# Fitting a minibinder to the strands and helices of a DUF6968 protein

A tryptophan lies on one of the strands of a DUF6968 domain-containing protein from an unclassified Devosia, with a phenylalanine and a tyrosine nearby. This protein, possibly represented here by a single domain, was the target for a 63-residue minibinder.

Target sequence: MIIGMRELTAICKSGEHKTVALQLEAPVESEGAWRCWYEIRWPEDEWPAQLTRSFAYGVDSLSAIQMGLMKLGAELHFSSYHKEGKLYWTAGQIGYGVIVPRDARDLLRGEDARYLG

Starting binder: MDRLEELRILARFFKFSVPGPRTPKGYRLYLEEVAEFARNKGLDVELALAVAERVYREVRRRR

The two are predicted to dock like this:
Amino acid sequence: MIIGMRELTAICKSGEHKTVALQLEAPVESEGAWRCWYEIRWPEDEWPAQLTRSFAYGVDSLSAIQMGLMKLGAELHFSSYHKEGKLYWTAGQIGYGVIVPRDARDLLRGEDARYLG
Amino acid sequence: MDRLEELRILARFFKFSVPGPRTPKGYRLYLEEVAEFARNKGLDVELALAVAERVYREVRRRR
Repeated sequence: MIIGMRELTAICKSGEHKTVALQLEAPVESEGAWRCWYEIRWPEDEWPAQLTRSFAYGVDSLSAIQMGLMKLGAELHFSSYHKEGKLYWTAGQIGYGVIVPRDARDLLRGEDARYLG
Repeated sequence: MDRLEELRILARFFKFSVPGPRTPKGYRLYLEEVAEFARNKGLDVELALAVAERVYREVRRRR
């Protein structure tokens, strides 16, 4: 079950602006561990795959959600689109409104660096 | 992307997955998370796990 979504826009190599779809799923418990799955659907291959799908572990459902959101944020900020300034949420702005782990705060730019760092 | 840059990105990314408590269960779950990440990205799973194990030791040494 999806519990959060956002659409960003990437400026592709062709110059075309295409949707980057973000999704966070409801945490699930299995064998005493909580996993929160997330996805990033890139418009073209982003190192090394077009679909990013993974999860974060948590000792409870809240921890799994927090870690899942932070890992999703880290993946966005490690992307080539972010590094090249070709990823945006609101036209003409840099910043995606997604939190990151402490060790990734140096990657925040624009509105994110102002309001989330 | 060259192999050294790939390894640097992996090391930094896996650092976020290292669990706080030092337990055998936490370690196994951490490696499971890394393996799934590698499979999803089409990466060499054994290489990713080797990088992840080094990252785990480094994080634990600093704590």

All structures and all shifts in binding came from computation, and none from experiment. Each variant was made from the working design, the best up to that point, and compared with it. Changes always refer to the binder.

## The binder's first two helices

The starting design had no reliable placement on the target, so its residues had no contacts to assign. The first variant, R12Q+F13M+L29E, altered two positions in helix 1 and one in helix 2. It ranked lower and was dropped. Its placement was equally uncertain, leaving no structural explanation.

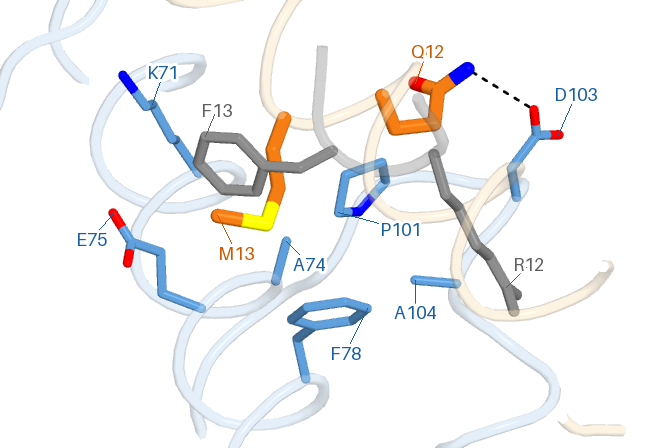
R12Q and F13M near the target's Lys71, Phe78 and Asp103, with old side chains in gray, new ones in orange and target residues in blue. Dashes in these pictures mark polar contacts in a single prediction; the discussion ignores those that don't recur across predictions.

F13Y+E32Y+E36W added a hydroxyl to the binder's Phe13 and exchanged two helix 2 glutamates for aromatic rings. Predicted binding was reduced. The extra ring surface produced no dependable complex, and the starting design was kept.

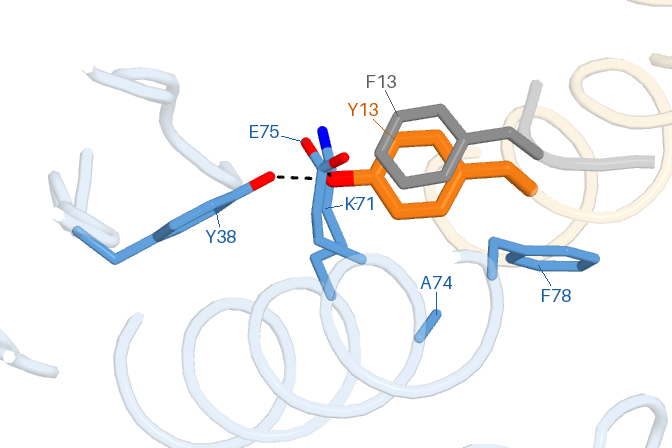
F13Y beside the target's Lys71, Ala74, Glu75 and Phe78.

E6D+E32D+K41E shortened an acidic side chain in each of the two helices and reversed a charge near the end of helix 2. This variant ranked below the start. It too lacked a defined binding mode and was set aside.

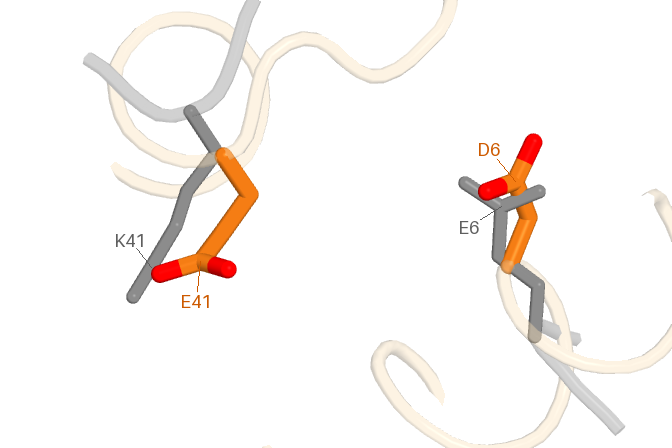
K41E and E6D, with the old binder laid onto the new pose and no target residue close enough to draw.

L10F+L29Q+L43I replaced three leucines, in helix 1, helix 2 and the following loop. The ranking fell, and the changes were discarded. With neither design convincingly docked, the cause could not be traced.

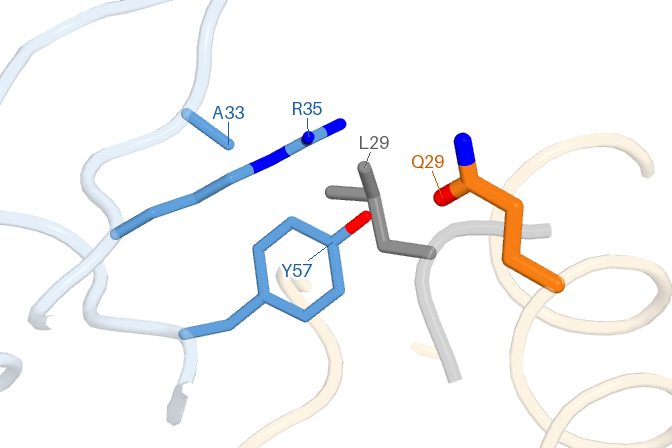
L29Q near the target's Ala33, Arg35 and Tyr57.

## The target's aromatic strands and Lys71

P21E+K25Q+E36L changed a loop proline and two charged residues of helix 2, none with an established contact. Predicted binding improved, and this became the working design. The binder now had a defined position: Leu36 rested against the target's Trp37 and Phe55, Glu21 lay against its Val59, and Gln25 grazed its Glu31. Leucine plausibly suited the aromatic patch better than glutamate, whose charge is costly to bury, although the three contributions could not be separated.

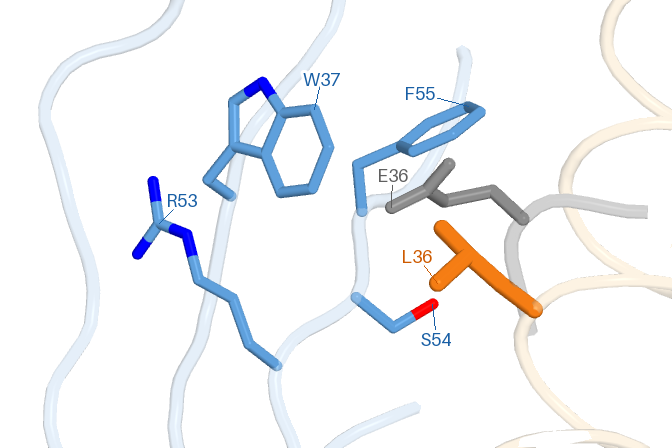
E36L beside the target's Trp37, Arg53, Ser54 and Phe55.

Next came F16A+S17T+G26A. In helix 1, Phe16 had leaned on the target's Lys71 and Pro101, and Ser17 had hydrogen-bonded to Lys71. In helix 2, Gly26 had only brushed the target's Tyr57. The variant ranked higher and was carried forward. Ala16 kept the Pro101 contact, Thr17 packed against Lys71, and Ala26 met Tyr57. Alanine may have both steadied the helix and filled space beside the ring, offsetting losses that included a salt bridge from the binder's Arg28 to the target's Glu31.

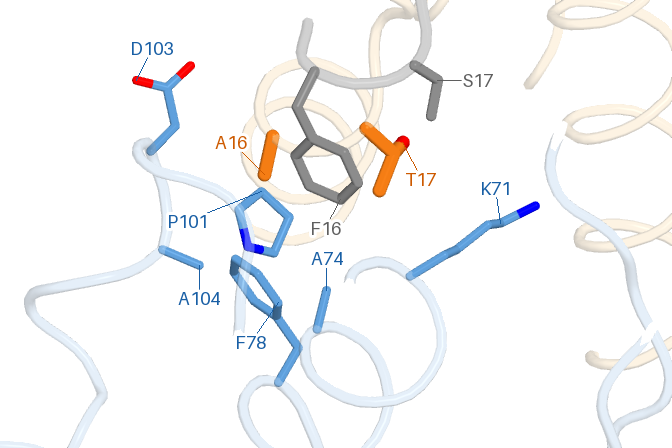
F16A and S17T near the target's Lys71, Phe78 and Pro101.

L29A+E33Q+G42H changed helix 2 and the loop after it. Leu29 had touched the target's Tyr57, while Gly42 had no steady partner. Glu33 had lain against the target's Phe55, hydrogen-bonded to the Tyr57 backbone and formed a salt bridge with Lys71. Predicted binding improved, and all three changes were kept. Ala29 contacted both Phe55 and Tyr57, Gln33 packed against Phe55 and Lys71 while hydrogen-bonding to the lysine, and His42 reached the target's Ala49. The smaller residue at 29 may have let the helix settle against both rings.

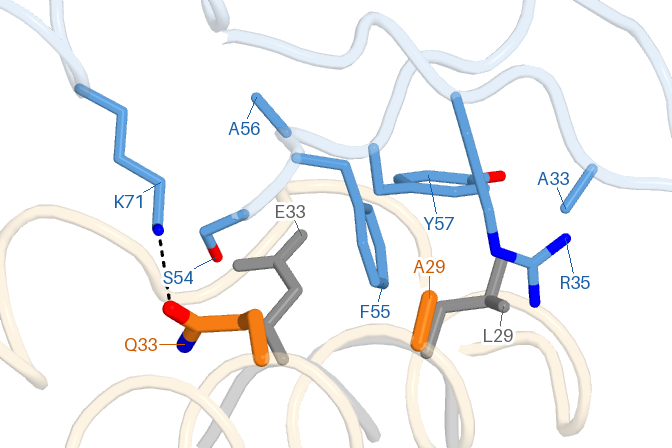
E33Q and L29A among the target's Phe55, Tyr57 and Lys71.

## Phe78 and the charged contacts

R12K+F13I+E32R involved three well-connected residues. Arg12 had lain against the target's Phe78, hydrogen-bonded to its Asp103 backbone and formed a salt bridge with its Asp106. Phe13 had nestled among the target's Lys71, Ala74, Glu75 and Phe78, and Glu32 had paired with its Arg35 while touching Phe55. The variant ranked far lower and was rejected. No trustworthy complex remained. Arginine at 32 would have faced a like charge, and isoleucine may have filled the space at 13 poorly.

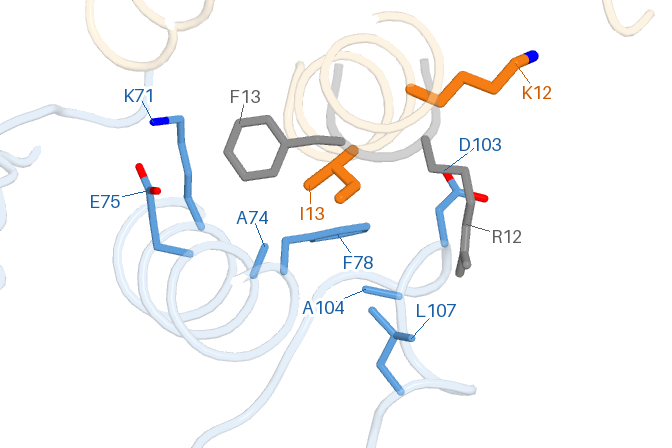
F13I and R12K near the target's Ala74, Phe78 and Asp103, with the variant laid onto the earlier design's pose.

M1H+R12Y+Q25N again replaced Arg12, the partner of the target's Phe78 and Asp106. Met1 had only grazed the target's Lys83, and Gln25 the stretch from Glu31 to Ala33. Predicted binding was greatly reduced, so the working design stood. The binder's position became uncertain, perhaps partly because tyrosine could not supply a salt bridge to Asp106.

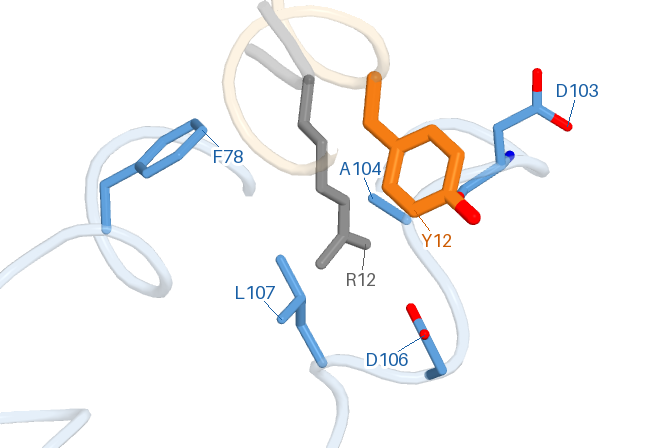
R12Y near the target's Phe78, Asp103 and Asp106.

In E21N+E32V+H42I, the outgoing Glu21 had touched the target's Tyr57 and Val59, Glu32 its Arg35 and Phe55, and His42 its Ala49. The ranking dropped steeply, and the variant was abandoned. No new contacts could be assigned. Valine could not pair with Arg35 and is a poor helix former, either of which may have contributed.

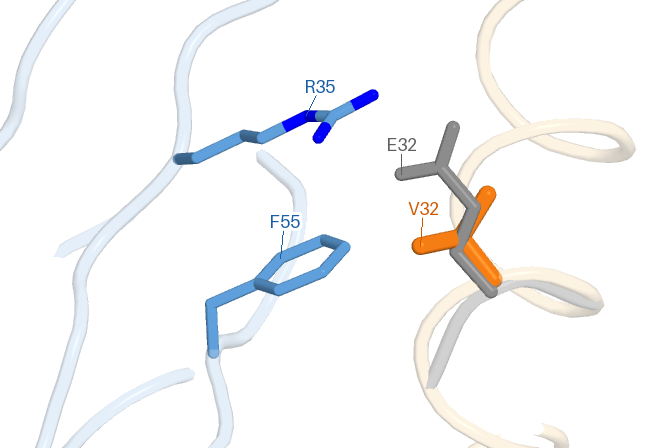
E32V beside the target's Arg35 and Phe55.

Q33E+R39K+K41N lay entirely in helix 2. Gln33 had contacted the target's Phe55 and Lys71, Lys41 had touched its Trp47, and Arg39 had no regular partner. This variant ranked much lower and was not kept. It lost its defined placement, yet earlier working designs had docked with Glu33, so the glutamate alone was not a clear explanation.

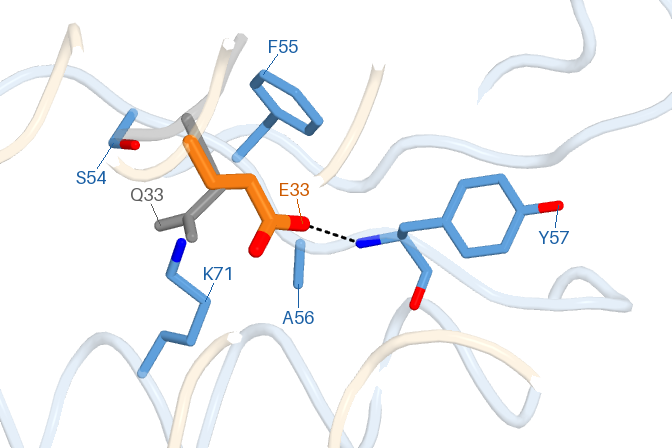
Q33E near the target's Phe55, Tyr57 and Lys71.

## Helix 1 and the surrounding scaffold

L7R+L10M+A50E changed two residues in helix 1 and one in helix 3, none in steady contact with the target. It ranked higher and became the working design. The new side chains made no lasting contacts either. Elsewhere, the binder's Arg28 regained its salt bridge with the target's Glu31, while some packing against the target's Lys71 and Trp47 disappeared. The benefit was presumably indirect, and the contacts did not explain it.

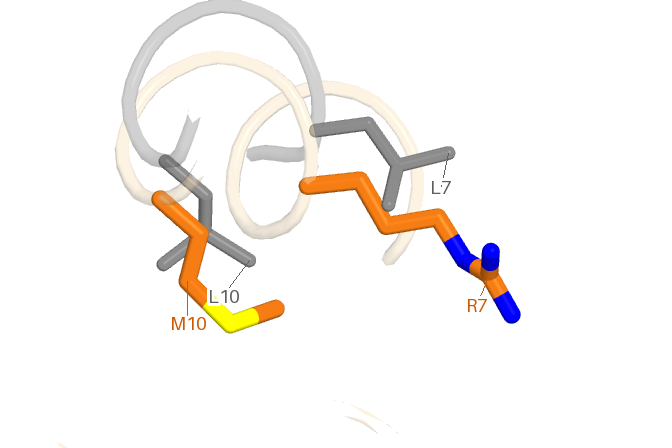
L7R and L10M, with no target residue close enough to draw.

E5M+R12K+A26G replaced Glu5, which had formed a salt bridge with the target's Lys83, along with Arg12, against its Phe78 and Asp106, and Ala26, against its Tyr57. Predicted binding was sharply reduced, and the changes were dropped. The variant could not be placed with confidence. Losing a charge pair, a guanidinium group and a methyl group together may have weakened several parts of the interface at once.

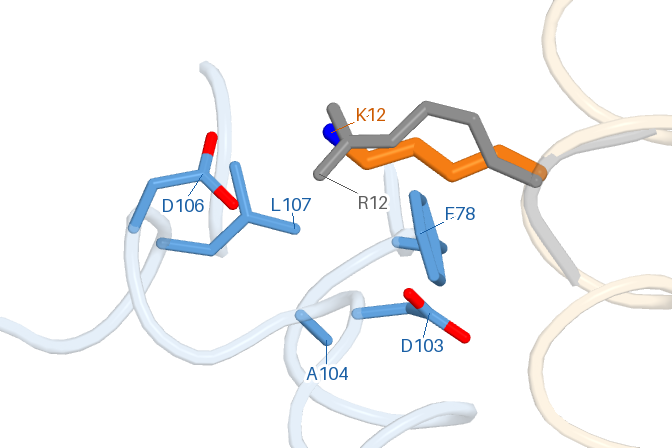
R12K near the target's Phe78, Asp103 and Asp106, with the variant laid onto the earlier design's pose.

V18I+F37Y+Y56F made conservative changes in a loop, helix 2 and helix 3, at positions without steady target contacts. Predicted binding improved, and the set was adopted. The replacements also stayed off the target, but the binder's Thr17 and Gln33 packed against the target's Lys71 again, and Glu21 against its Tyr57. The binder's Lys15 lost touch with the target's Asp103. Adjusted packing within the binder may have presented its contact face better.

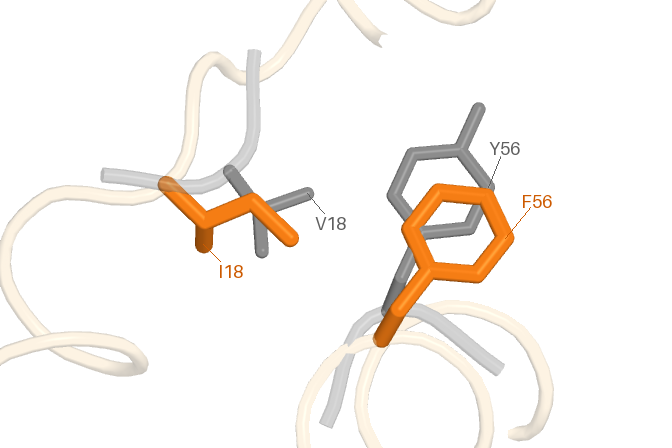
V18I and Y56F, with no target residue near enough to be shown.

## Position 25 and both sides of the site

In R7L+Q25K+N40Q, Arg7 had no steady partner, and Gln25 had skimmed the target's Glu31, Gly32, Ala33 and Tyr57. Asn40 had packed against the target's Thr52 and hydrogen-bonded to its Arg53 backbone. The variant ranked far lower and was discarded. The binder docked differently, with Gln40 hydrogen-bonding to the target's Ser54 and Lys25 just reaching Glu31. The longer amide may have been a poor match for the strand backbone.

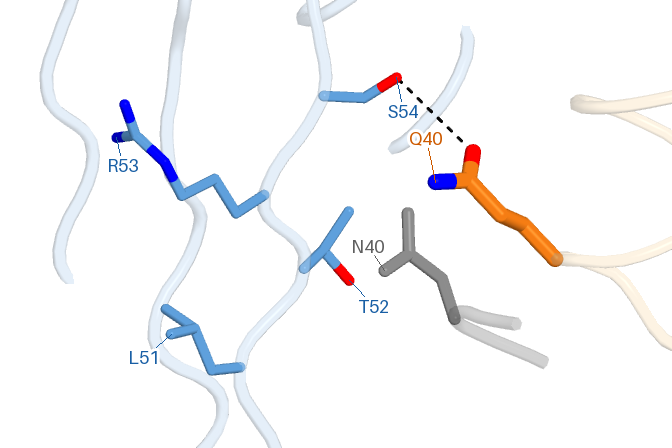
N40Q beside the target's Thr52, Arg53 and Ser54.

E21Y+Q25V+L36W replaced Glu21, which had lain against the target's Tyr57 and Val59, the lightly engaged Gln25, and Leu36, which had covered the target's Trp37, Ser54 and Phe55. Predicted binding fell a long way, and the working design was retained. Trp36 still met both rings but not Ser54, Tyr21 only brushed Val59, and Val25 packed against Tyr57. Despite new hydrogen bonds elsewhere, the binder's Ala29 left Phe55 and Gln33 lost its hydrogen bond to the target's Lys71. The bulky tryptophan may have displaced helix 2.

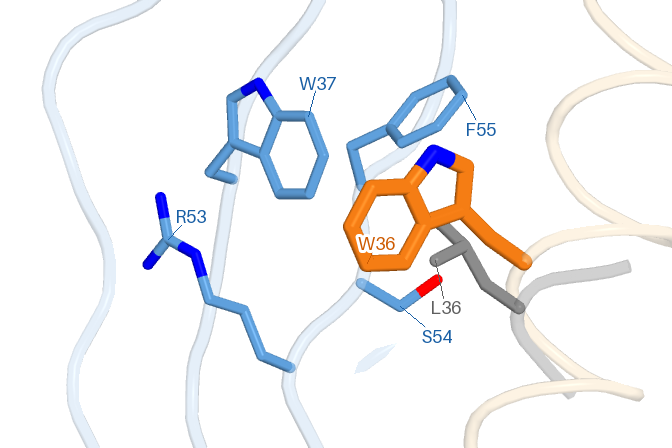
L36W beside the target's Trp37, Ser54 and Phe55.

R12K+T17S+Q25E changed Arg12, against the target's Phe78 and Asp106, Thr17, against its Lys71, and Gln25, at the edge of its Glu31 loop. The variant ranked far lower and was rejected. Lys12 nevertheless preserved both contacts and added the target's Asp103, Ser17 hydrogen-bonded to Lys71, and Glu25 touched the target's Gly32. These contacts did not account for so large a drop. Repulsion between Glu25 and the target's Glu31 was one possibility, and the lost packing of Thr17 and Gln33 against Lys71 was another.

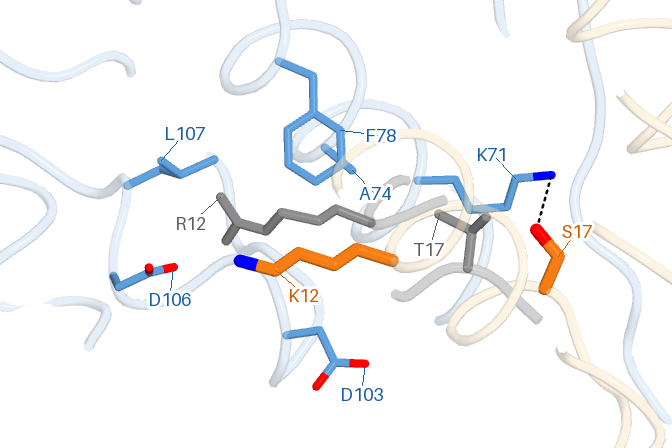
R12K and T17S near the target's Lys71, Phe78 and Asp106.

## What the site asks of a binder

The best design overall was the one completed by V18I+F37Y+Y56F. It ranked far above the start and had a confidently predicted interface.

Final binder: MDRLEERRIMARFFKATIPGERTPQAYRAYLEQVALYARNKHLDVELALEVAERVFREVRRRR

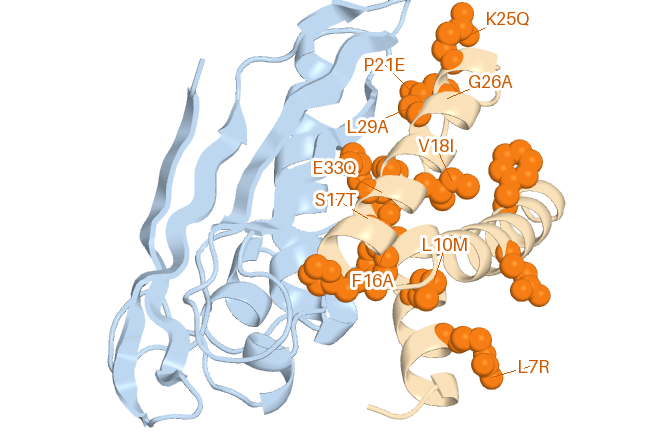
The whole final complex, with the target in pale blue, the binder in pale orange and side chains that differ from the start as orange spheres.

On the target's strands, the predictions favored a helix with compact side chains: Ala26 and Ala29 against the target's Tyr57, Ala29 also against its Phe55, and Leu36 over its Trp37 and Phe55. The binder's Pro19 and Glu21 also covered Tyr57. Polar residues completed this face, with Glu32 paired to the target's Arg35, Gln33 hydrogen-bonded to its Lys71, and Asn40 reaching its Arg53 backbone.

On the target's helices, they favored Phe13 between the target's Lys71 and Phe78, Arg12 spanning its Phe78 and Asp106, and Glu5 opposite its Lys83. The smaller Ala16 and Thr17 met the target's Pro101 and Lys71, respectively.

The predictions argued against tryptophan at 36 and against replacing Arg12, Phe13 or Glu32, even conservatively. Every variant that gave up Gln25 also ranked far lower, despite that residue's light contacts. Because changes always came in groups, these preferences remained inferences about combinations, with no single residue's contribution isolated.